Biochemist: The target is the addiction module toxin RelE from Bacillales: MLPQSKITYSPAAVDDFDEIFSYISANDISAADKQLQKLDHHLSKLAEFPEMGSVLSEDDYTLVQRGYRFIVVSPYLIFYRIIRSNVIIHRILHGRRDYLRELFGSYD

The starting nanobody, numbered sequentially along its chain, is: QVQLQESGGGLVQPGGSLRLSCAASGSISDFEEVGWYRQPPGKQREWVATIYEGNTTLYADSVKGRFAISRDNAKNTVYLQMNDLKPEDTAVYYCNADHGTTSSWGQGTQVTVSS

Backbone model:
Amino acid sequence: MLPQSKITYSPAAVDDFDEIFSYISANDISAADKQLQKLDHHLSKLAEFPEMGSVLSEDDYTLVQRGYRFIVVSPYLIFYRIIRSNVIIHRILHGRRDYLRELFGSYD
Amino acid sequence: QVQLQESGGGLVQPGGSLRLSCAASGSISDFEEVGWYRQPPGKQREWVATIYEGNTTLYADSVKGRFAISRDNAKNTVYLQMNDLKPEDTAVYYCNADHGTTSSWGQGTQVTVSS
């Protein structure tokens, strides 16, 4: 693919990835591999279309969310921002978790 | 490989409406997501809207509130209802059906919004 945004990962996103892979692979290494292929495919799409995710401004827990976007890679949500044409992956969280608490933690 | 065919494009005045269809040769319920993309004249293809397997929808900011994506699994078709059309919506519109690890593109349908 010609012009593509650079993808970078926050330390928390790296931890999220490791947690997901460890969880799935403990039960089914083939399923873990397939999930990695899905993630890689969708991140390649995101690099080509960085604005394809939704903005989080309308959530019940909207106190801090400036510029965050997400895409769905079932069953996970990938939360990211676009900074100077770079896509920064902040979190990768299961869609049924309290993603606002996970994304922003317990800071008041 | 699934084949996709867009239809419903045409010439319309500003403020008008069009409904695009994306018909699939296979079962559309097998796809994790189907999206609409567009390529304006002289520009790169850009994302417009996505509908997921669970019927969650996402829209680009430029079309939110004006466009609606939907699907009919019985007809193997995804729709893009486009209302309050503006000259900047002029583009070739493509659908993309994604089954998780790869996706397929349609051939595109032209939408021209001009007075």
């Amino acid at each position: 693919m010609l012009p593509q945004s650079k993808i970078t990962y926050s330390p928390a996103a790296v931890d999220d990835f490791d947690e997901i892979f460890s969880y799935i692979s403990a039960n089914d290494i083939s399923a873990a591999d397939k999930q990695l292929q899905k993630l890689d495919h969708h991140l390649s799409k995101l690099a080509e279309f960085p604005e394809m995710g939704s903005v989080l401004s309308e959530d019940d827990y909207t106190l801090v969310q400036r510029g965050y976007r997400f895409i769905v890679v079932s069953p996970y949500l990938i939360f990211y921002r676009i900074i100077r044409s770079n896509v920064i992956i902040h979190r990768i969280l299961h869609g049924r978790r309290d993603y606002l608490r996970e994304l922003f933690g317990s800071y008041d | 490989q699934v084949q996709l065919q867009e239809s419903g494009g045409g010439l319309v005045q500003p403020g008008g409406s069009l409904r695009l269809s994306c018909a699939a040769s296979g079962s559309i319920s097998d796809f994790e997501e189907v999206g609409w993309y567009r390529q304006p004249p002289g520009k790169q293809r850009e994302w417009v809207a996505t509908i997921y397997e669970g019927n969650t929808t996402l829209y680009a900011d430029s079309v939110k509130g004006r466009f609606a994506i939907s699907r009919d699994n019985a007809k193997n078709t995804v729709y893009l209802q486009m209302n309050d059309l503006k000259p900047e919506d002029t583009a070739v519109y493509y659908c993309n059906a994604d089954h998780g690890t790869t996706s397929s593109w349609g051939q595109g349908t032209q939408v021209t919004v001009s007075s």

Structural biologist: All structures and binding outcomes here are computed predictions, with nothing measured in an assay.

Biochemist: What do Leu58Ile and Thr102Leu do to the binder?

Structural biologist: Leu58 rests against target Ser54 and Phe70, and Thr102 grazes target His41. The pair is predicted to be neutral. Ile58 only brushes the target and Leu102 makes no lasting contact. The starting design remains the parent.

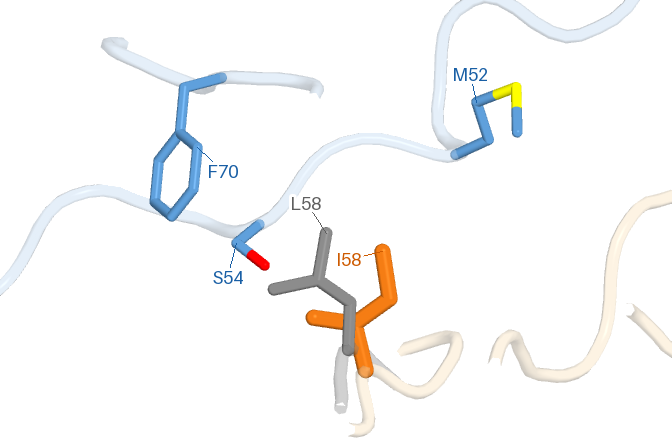
Leu58Ile near Met52, Ser54 and Phe70, with the old side chain gray, the new orange and target residues blue. In every panel, a dashed line is a polar contact in that particular model; the text counts only contacts that most of the models share.

Biochemist: And Leu58Gln with Gly54Asn, where the glycine has no steady contact?

Structural biologist: The modelled interaction gets stronger, and this becomes the parent. Gln58 hydrogen-bonds to target Ser54 while Asn54 stays free, so the new polar contact is the likelier cause.

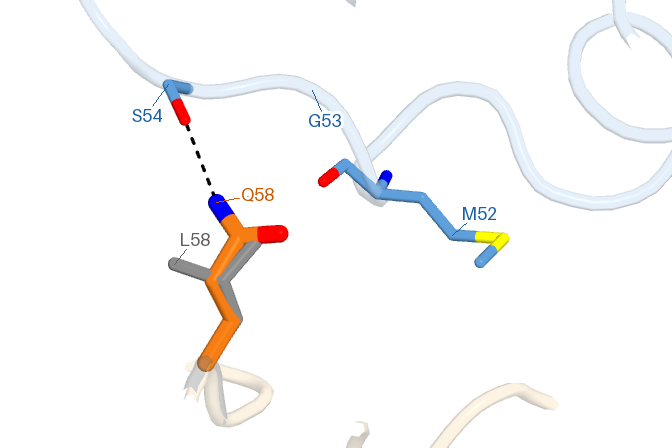
Leu58Gln near target Met52, Gly53 and Ser54, with the old binder overlaid on the new pose.

Biochemist: What about Gln58Lys and Gly100Leu?

Structural biologist: Gln58 has that serine bond, and the Gly100 backbone bonds to target His42. The design is predicted to be harmful. Lys58 keeps its bond, but Leu100 only skims the target helix, so losing the backbone bond may matter.

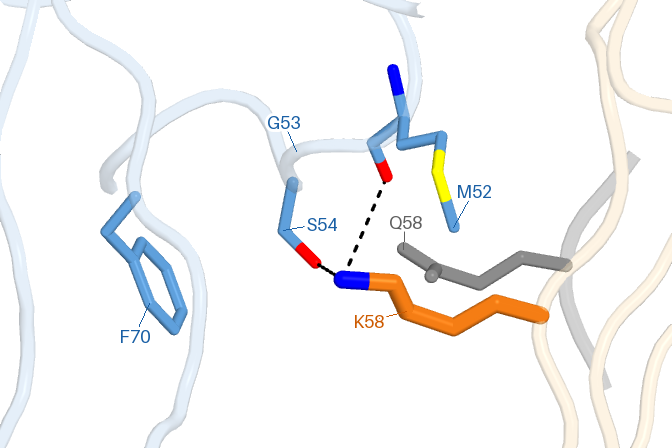
Gln58Lys beside target Ser54 and Phe70.

Biochemist: How do Glu32Asn and Asp98Arg fare?

Structural biologist: Glu32 grazes target Lys38 and His42; Asp98 hydrogen-bonds to target His41 and forms a salt bridge with Lys45. This is predicted to be strongly deleterious, and no reliable pose emerges. Arginine may repel the nearby lysines.

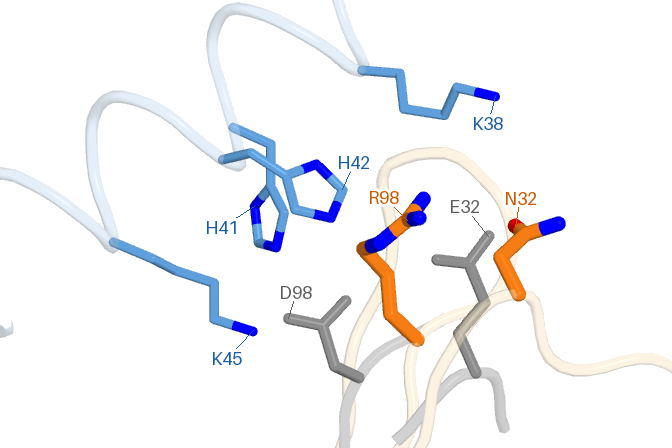
Asp98Arg and Glu32Asn with target Lys38, His41, His42 and Lys45.

Biochemist: And Gly100Asn with Ser103Leu?

Structural biologist: Gly100 has its backbone bond, and Ser103 brushes target His41. The modelled interaction gets weaker. The binder shifts, leaving Asn100 without a steady partner and Leu103 with only light contact, which gains elsewhere apparently cannot offset.

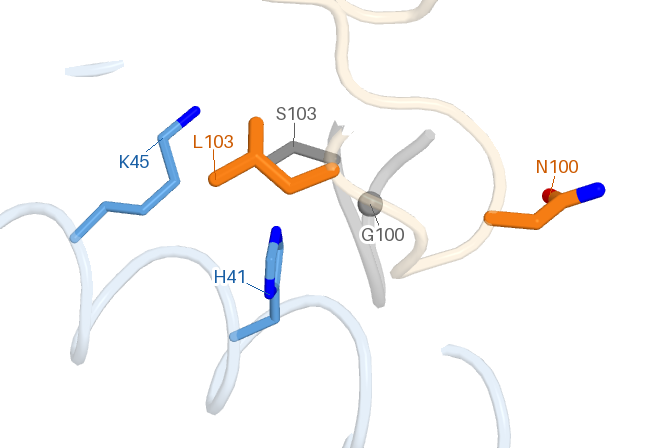
Gly100Asn and Ser103Leu near target His41 and Lys45, with the old binder overlaid on the new pose.

Biochemist: What happens with Glu32Asp and Gly100Pro?

Structural biologist: Glu32 only grazes target Lys38 and His42, and Gly100 bonds to the latter. The modelled interaction gets much stronger, giving a new parent. In a shifted pose, Asp32 forms a salt bridge with target Lys38 and a hydrogen bond with His42, while Pro100 lies against Lys38 and His41. The shorter acid and rigid ring plausibly fit this helix more closely.

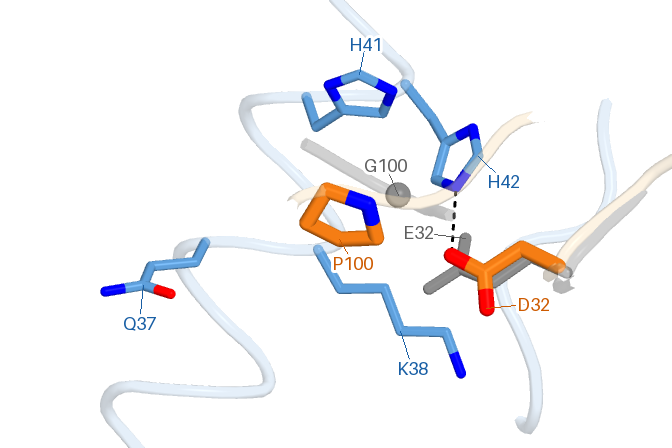
Gly100Pro and Glu32Asp near target Lys38, His41 and His42, with the old binder overlaid on the new pose.

Biochemist: What of Tyr52Phe with Asp98Pro?

Structural biologist: Tyr52 sits against target Ile71 and Val72, and Asp98 holds target His41 and Lys45. The pair is predicted to be very harmful, with no dependable pose. Losing the acid is a plausible cause, though the missing hydroxyl could contribute.

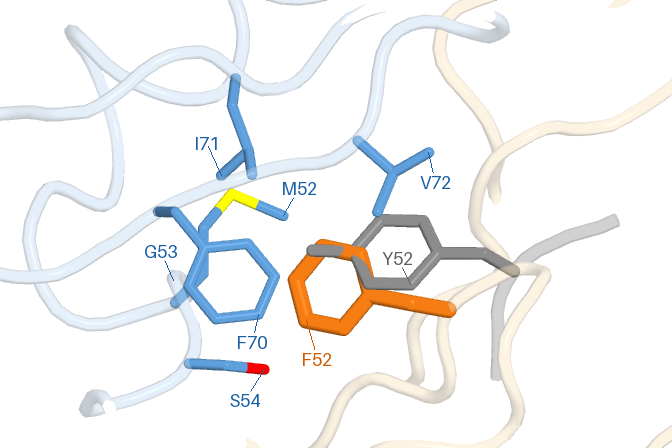
Tyr52Phe beside target Phe70, Ile71 and Val72.

Biochemist: And Gln58Asn with Asp98Ile?

Structural biologist: Gln58 now bonds to the target backbone at Gly53, Ser54 and Phe70, and Asp98 has the same partners. The modelled interaction gets much weaker. Asn58 bonds to target Met52 and Gly53, seemingly too short to reach Phe70. Ile98 touches target His41 and His42 but cannot form a salt bridge.

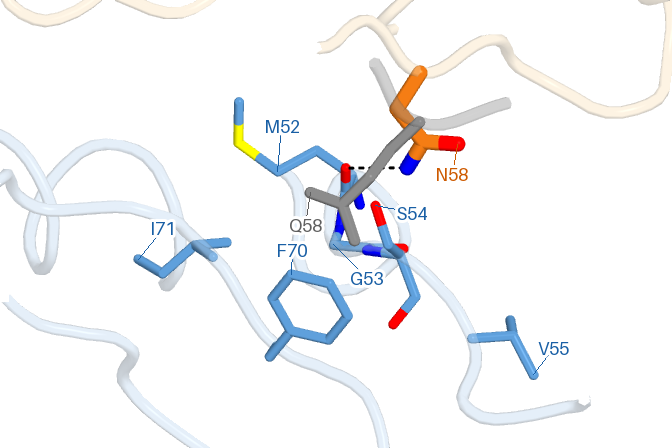
Gln58Asn beside target Met52, Gly53, Ser54 and Phe70.

Biochemist: How about Glu53Asp and Thr57Leu?

Structural biologist: Glu53 pairs with target Lys38 and bonds to Ser74; Thr57 has no steady partner. This is predicted to be beneficial and becomes the parent. Asp53 keeps only the serine bond, Leu57 stays free, and binder Thr56 gains contact with target Phe70. These contacts do not clearly explain the gain.

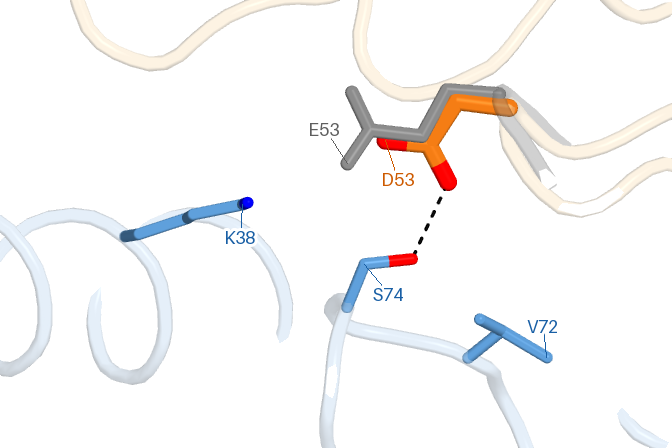
Glu53Asp near target Lys38, Val72 and Ser74.

Biochemist: What do Asn96Tyr and Asp98Tyr do?

Structural biologist: Both old residues engage target Lys45, and Asp98 also holds His41. The design is predicted to be severely deleterious and cannot be placed reliably. Two bulky rings probably crowd the site while removing a complementary charge.

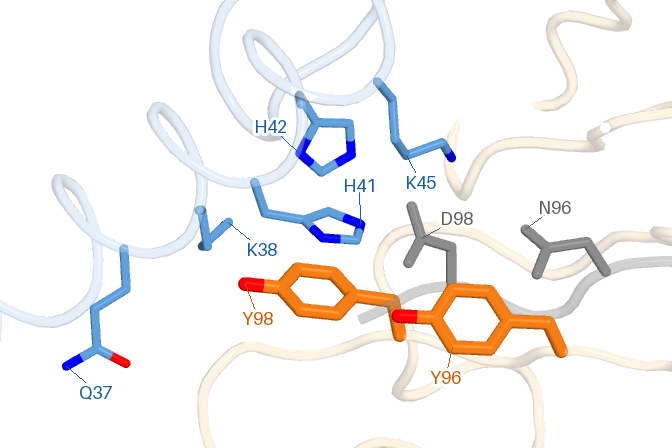
Asp98Tyr and Asn96Tyr near target His41, His42 and Lys45.

Biochemist: And Glu33Ser with Pro100Gly?

Structural biologist: Glu33 bonds to target His42 and pairs with Lys45; Pro100 lies against target Lys38 and His41. Together the replacements are predicted to be harmless, and the parent stays. Both new residues make only light contact, but binder Thr101 picks up target Gln37 and His41, perhaps compensating.

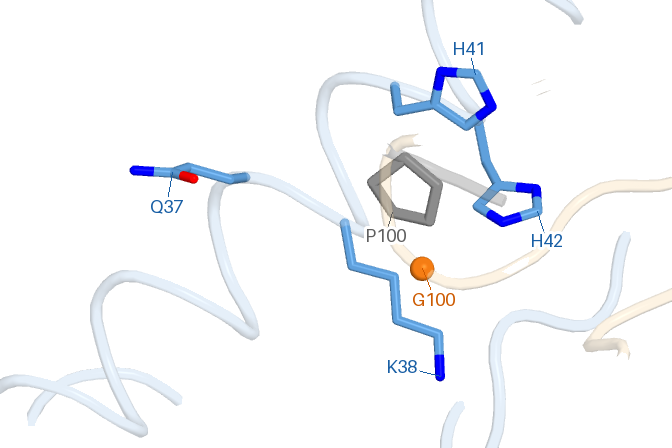
Pro100Gly near target Gln37, Lys38, His41 and His42.

Biochemist: What if Pro100Gly comes with Gln58Asn instead?

Structural biologist: Pro100 starts against the helix, and Gln58 on the target backbone. The modelled interaction gets far weaker. Asn58 bonds to target Glu51, Met52 and Gly53, giving up the bonds to Ser54 and Phe70. Since Gly100 is tolerated alongside Ser33, the shortened amide is the likelier culprit.

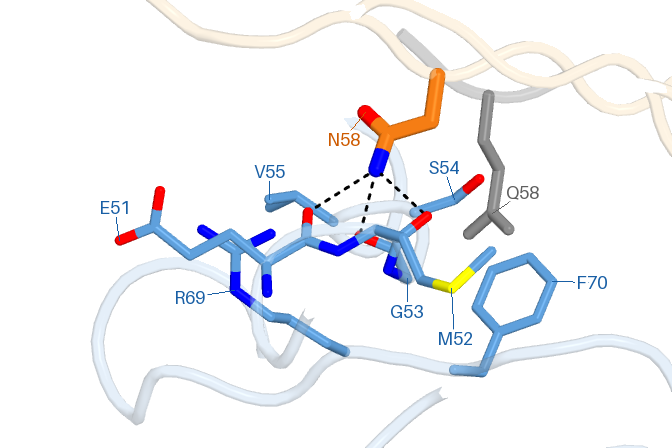
Gln58Asn beside target Glu51, Met52, Gly53 and Phe70.

Biochemist: How do Tyr52Asn and Tyr59Leu fare?

Structural biologist: Tyr52 covers target Ile71 and Val72, while Tyr59 brushes target Ser54 and Leu56. This is predicted to be very harmful. Asn52 hardly reaches Val72, Leu59 loses contact, and binder Asp32 loses its salt bridge. The ring at 52 may help seat the whole binder.

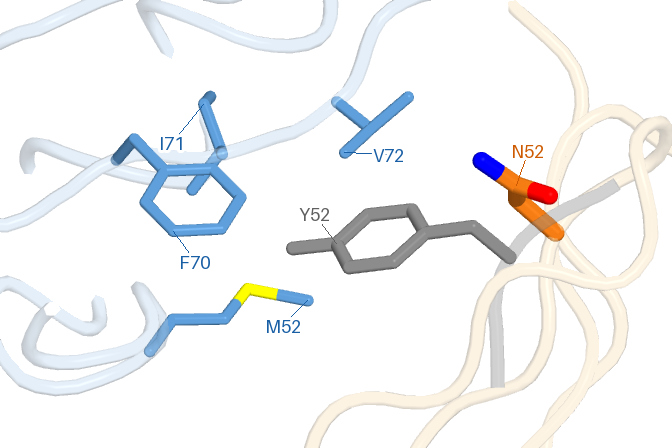
Tyr52Asn beside target Ile71 and Val72.

Biochemist: And Asp53Ser with Gln58Tyr?

Structural biologist: Asp53 bonds to target Ser74, and Gln58 to the target backbone. The pair is predicted to be strongly deleterious, leaving no trustworthy pose. Tyrosine probably cannot reproduce the bonds of glutamine's amide, though Ser53 may share the blame.

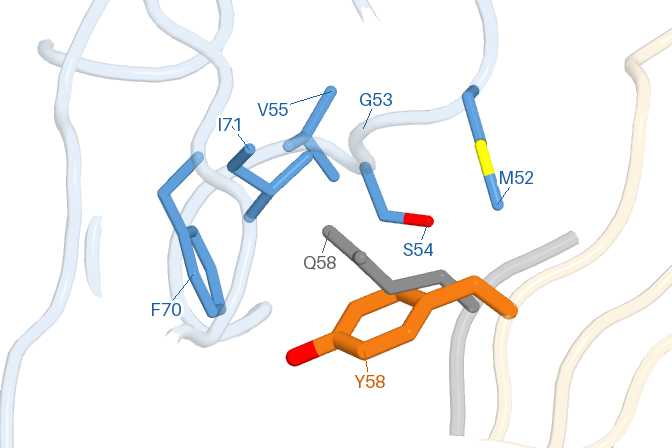
Gln58Tyr near target Gly53, Ser54 and Phe70.

Biochemist: What about Glu33Leu and Tyr52Ile?

Structural biologist: Glu33 engages target His42 and Lys45, and Tyr52 covers target Ile71 and Val72. The modelled interaction gets much weaker. Leu33 touches the same partners without a charge, Ile52 makes only glancing contact, and binder Asp32 loses its bonds. Again, removing the ring may unsettle neighbouring contacts.

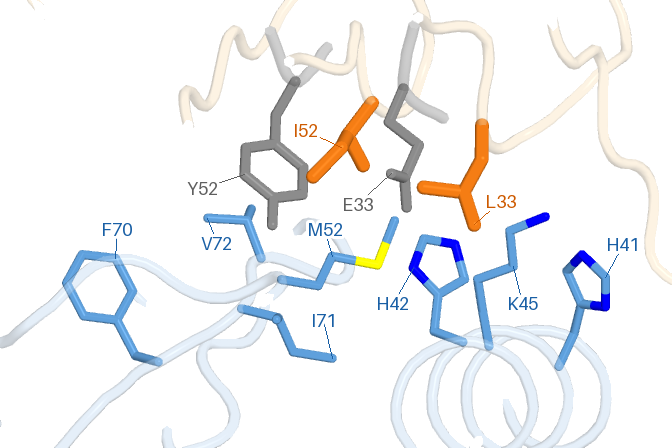
Glu33Leu and Tyr52Ile near target His42, Lys45, Ile71 and Val72.

Biochemist: And Asp53Thr with Asn54Val?

Structural biologist: Asp53 bonds to target Ser74, and Asn54 grazes target Val72 and Ser74. This is predicted to be harmful. Val54 still only grazes them and Thr53 has no steady contact, so the lost serine bond may be responsible.

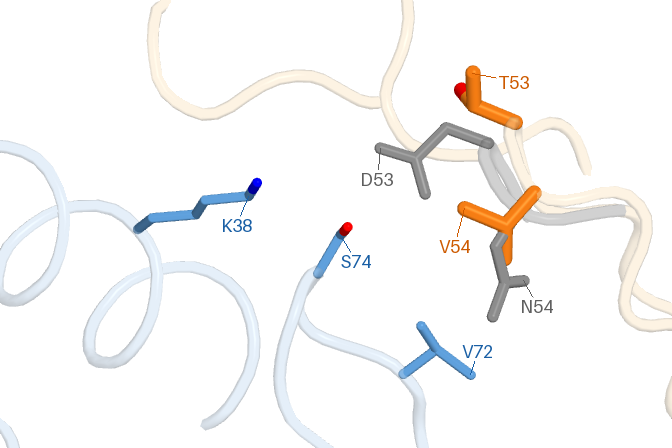
Asn54Val and Asp53Thr near target Lys38, Val72 and Ser74.

Biochemist: Which design comes out best overall?

Structural biologist: The one carrying Glu32Asp, Glu53Asp, Gly54Asn, Thr57Leu, Leu58Gln and Gly100Pro. Its modelled interaction is much stronger than the starting design's, and its interface is predicted with confidence: QVQLQESGGGLVQPGGSLRLSCAASGSISDFDEVGWYRQPPGKQREWVATIYDNNTLQYADSVKGRFAISRDNAKNTVYLQMNDLKPEDTAVYYCNADHPTTSSWGQGTQVTVSS

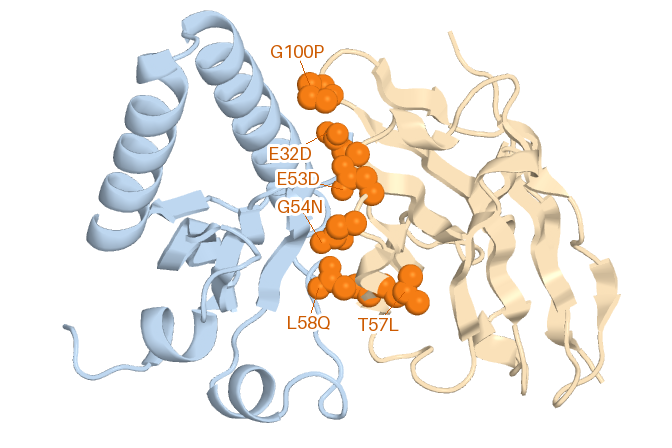
The final complex, with the target pale blue, the binder pale orange and side chains that differ from the start as orange spheres.

Biochemist: So what does this target want from a binder?

Structural biologist: The predictions favor acids facing the target helix that carries Lys38, His41, His42 and Lys45, particularly aspartates at binder positions 32 and 98. Binder Glu33 and Pro100 also fit there, but can give way together to serine and glycine.

Along the adjacent target surface, they favor glutamine at binder position 58 to reach the backbone, tyrosine at 52 to cover target Ile71 and Val72, and aspartate at 53 to bond with target Ser74.

Because the replacements come in pairs, each of these preferences is an inference. With that caution, the predictions argue against removing the acid at 98, losing the tyrosine at 52, putting asparagine or tyrosine at 58, or placing leucine or asparagine at 100.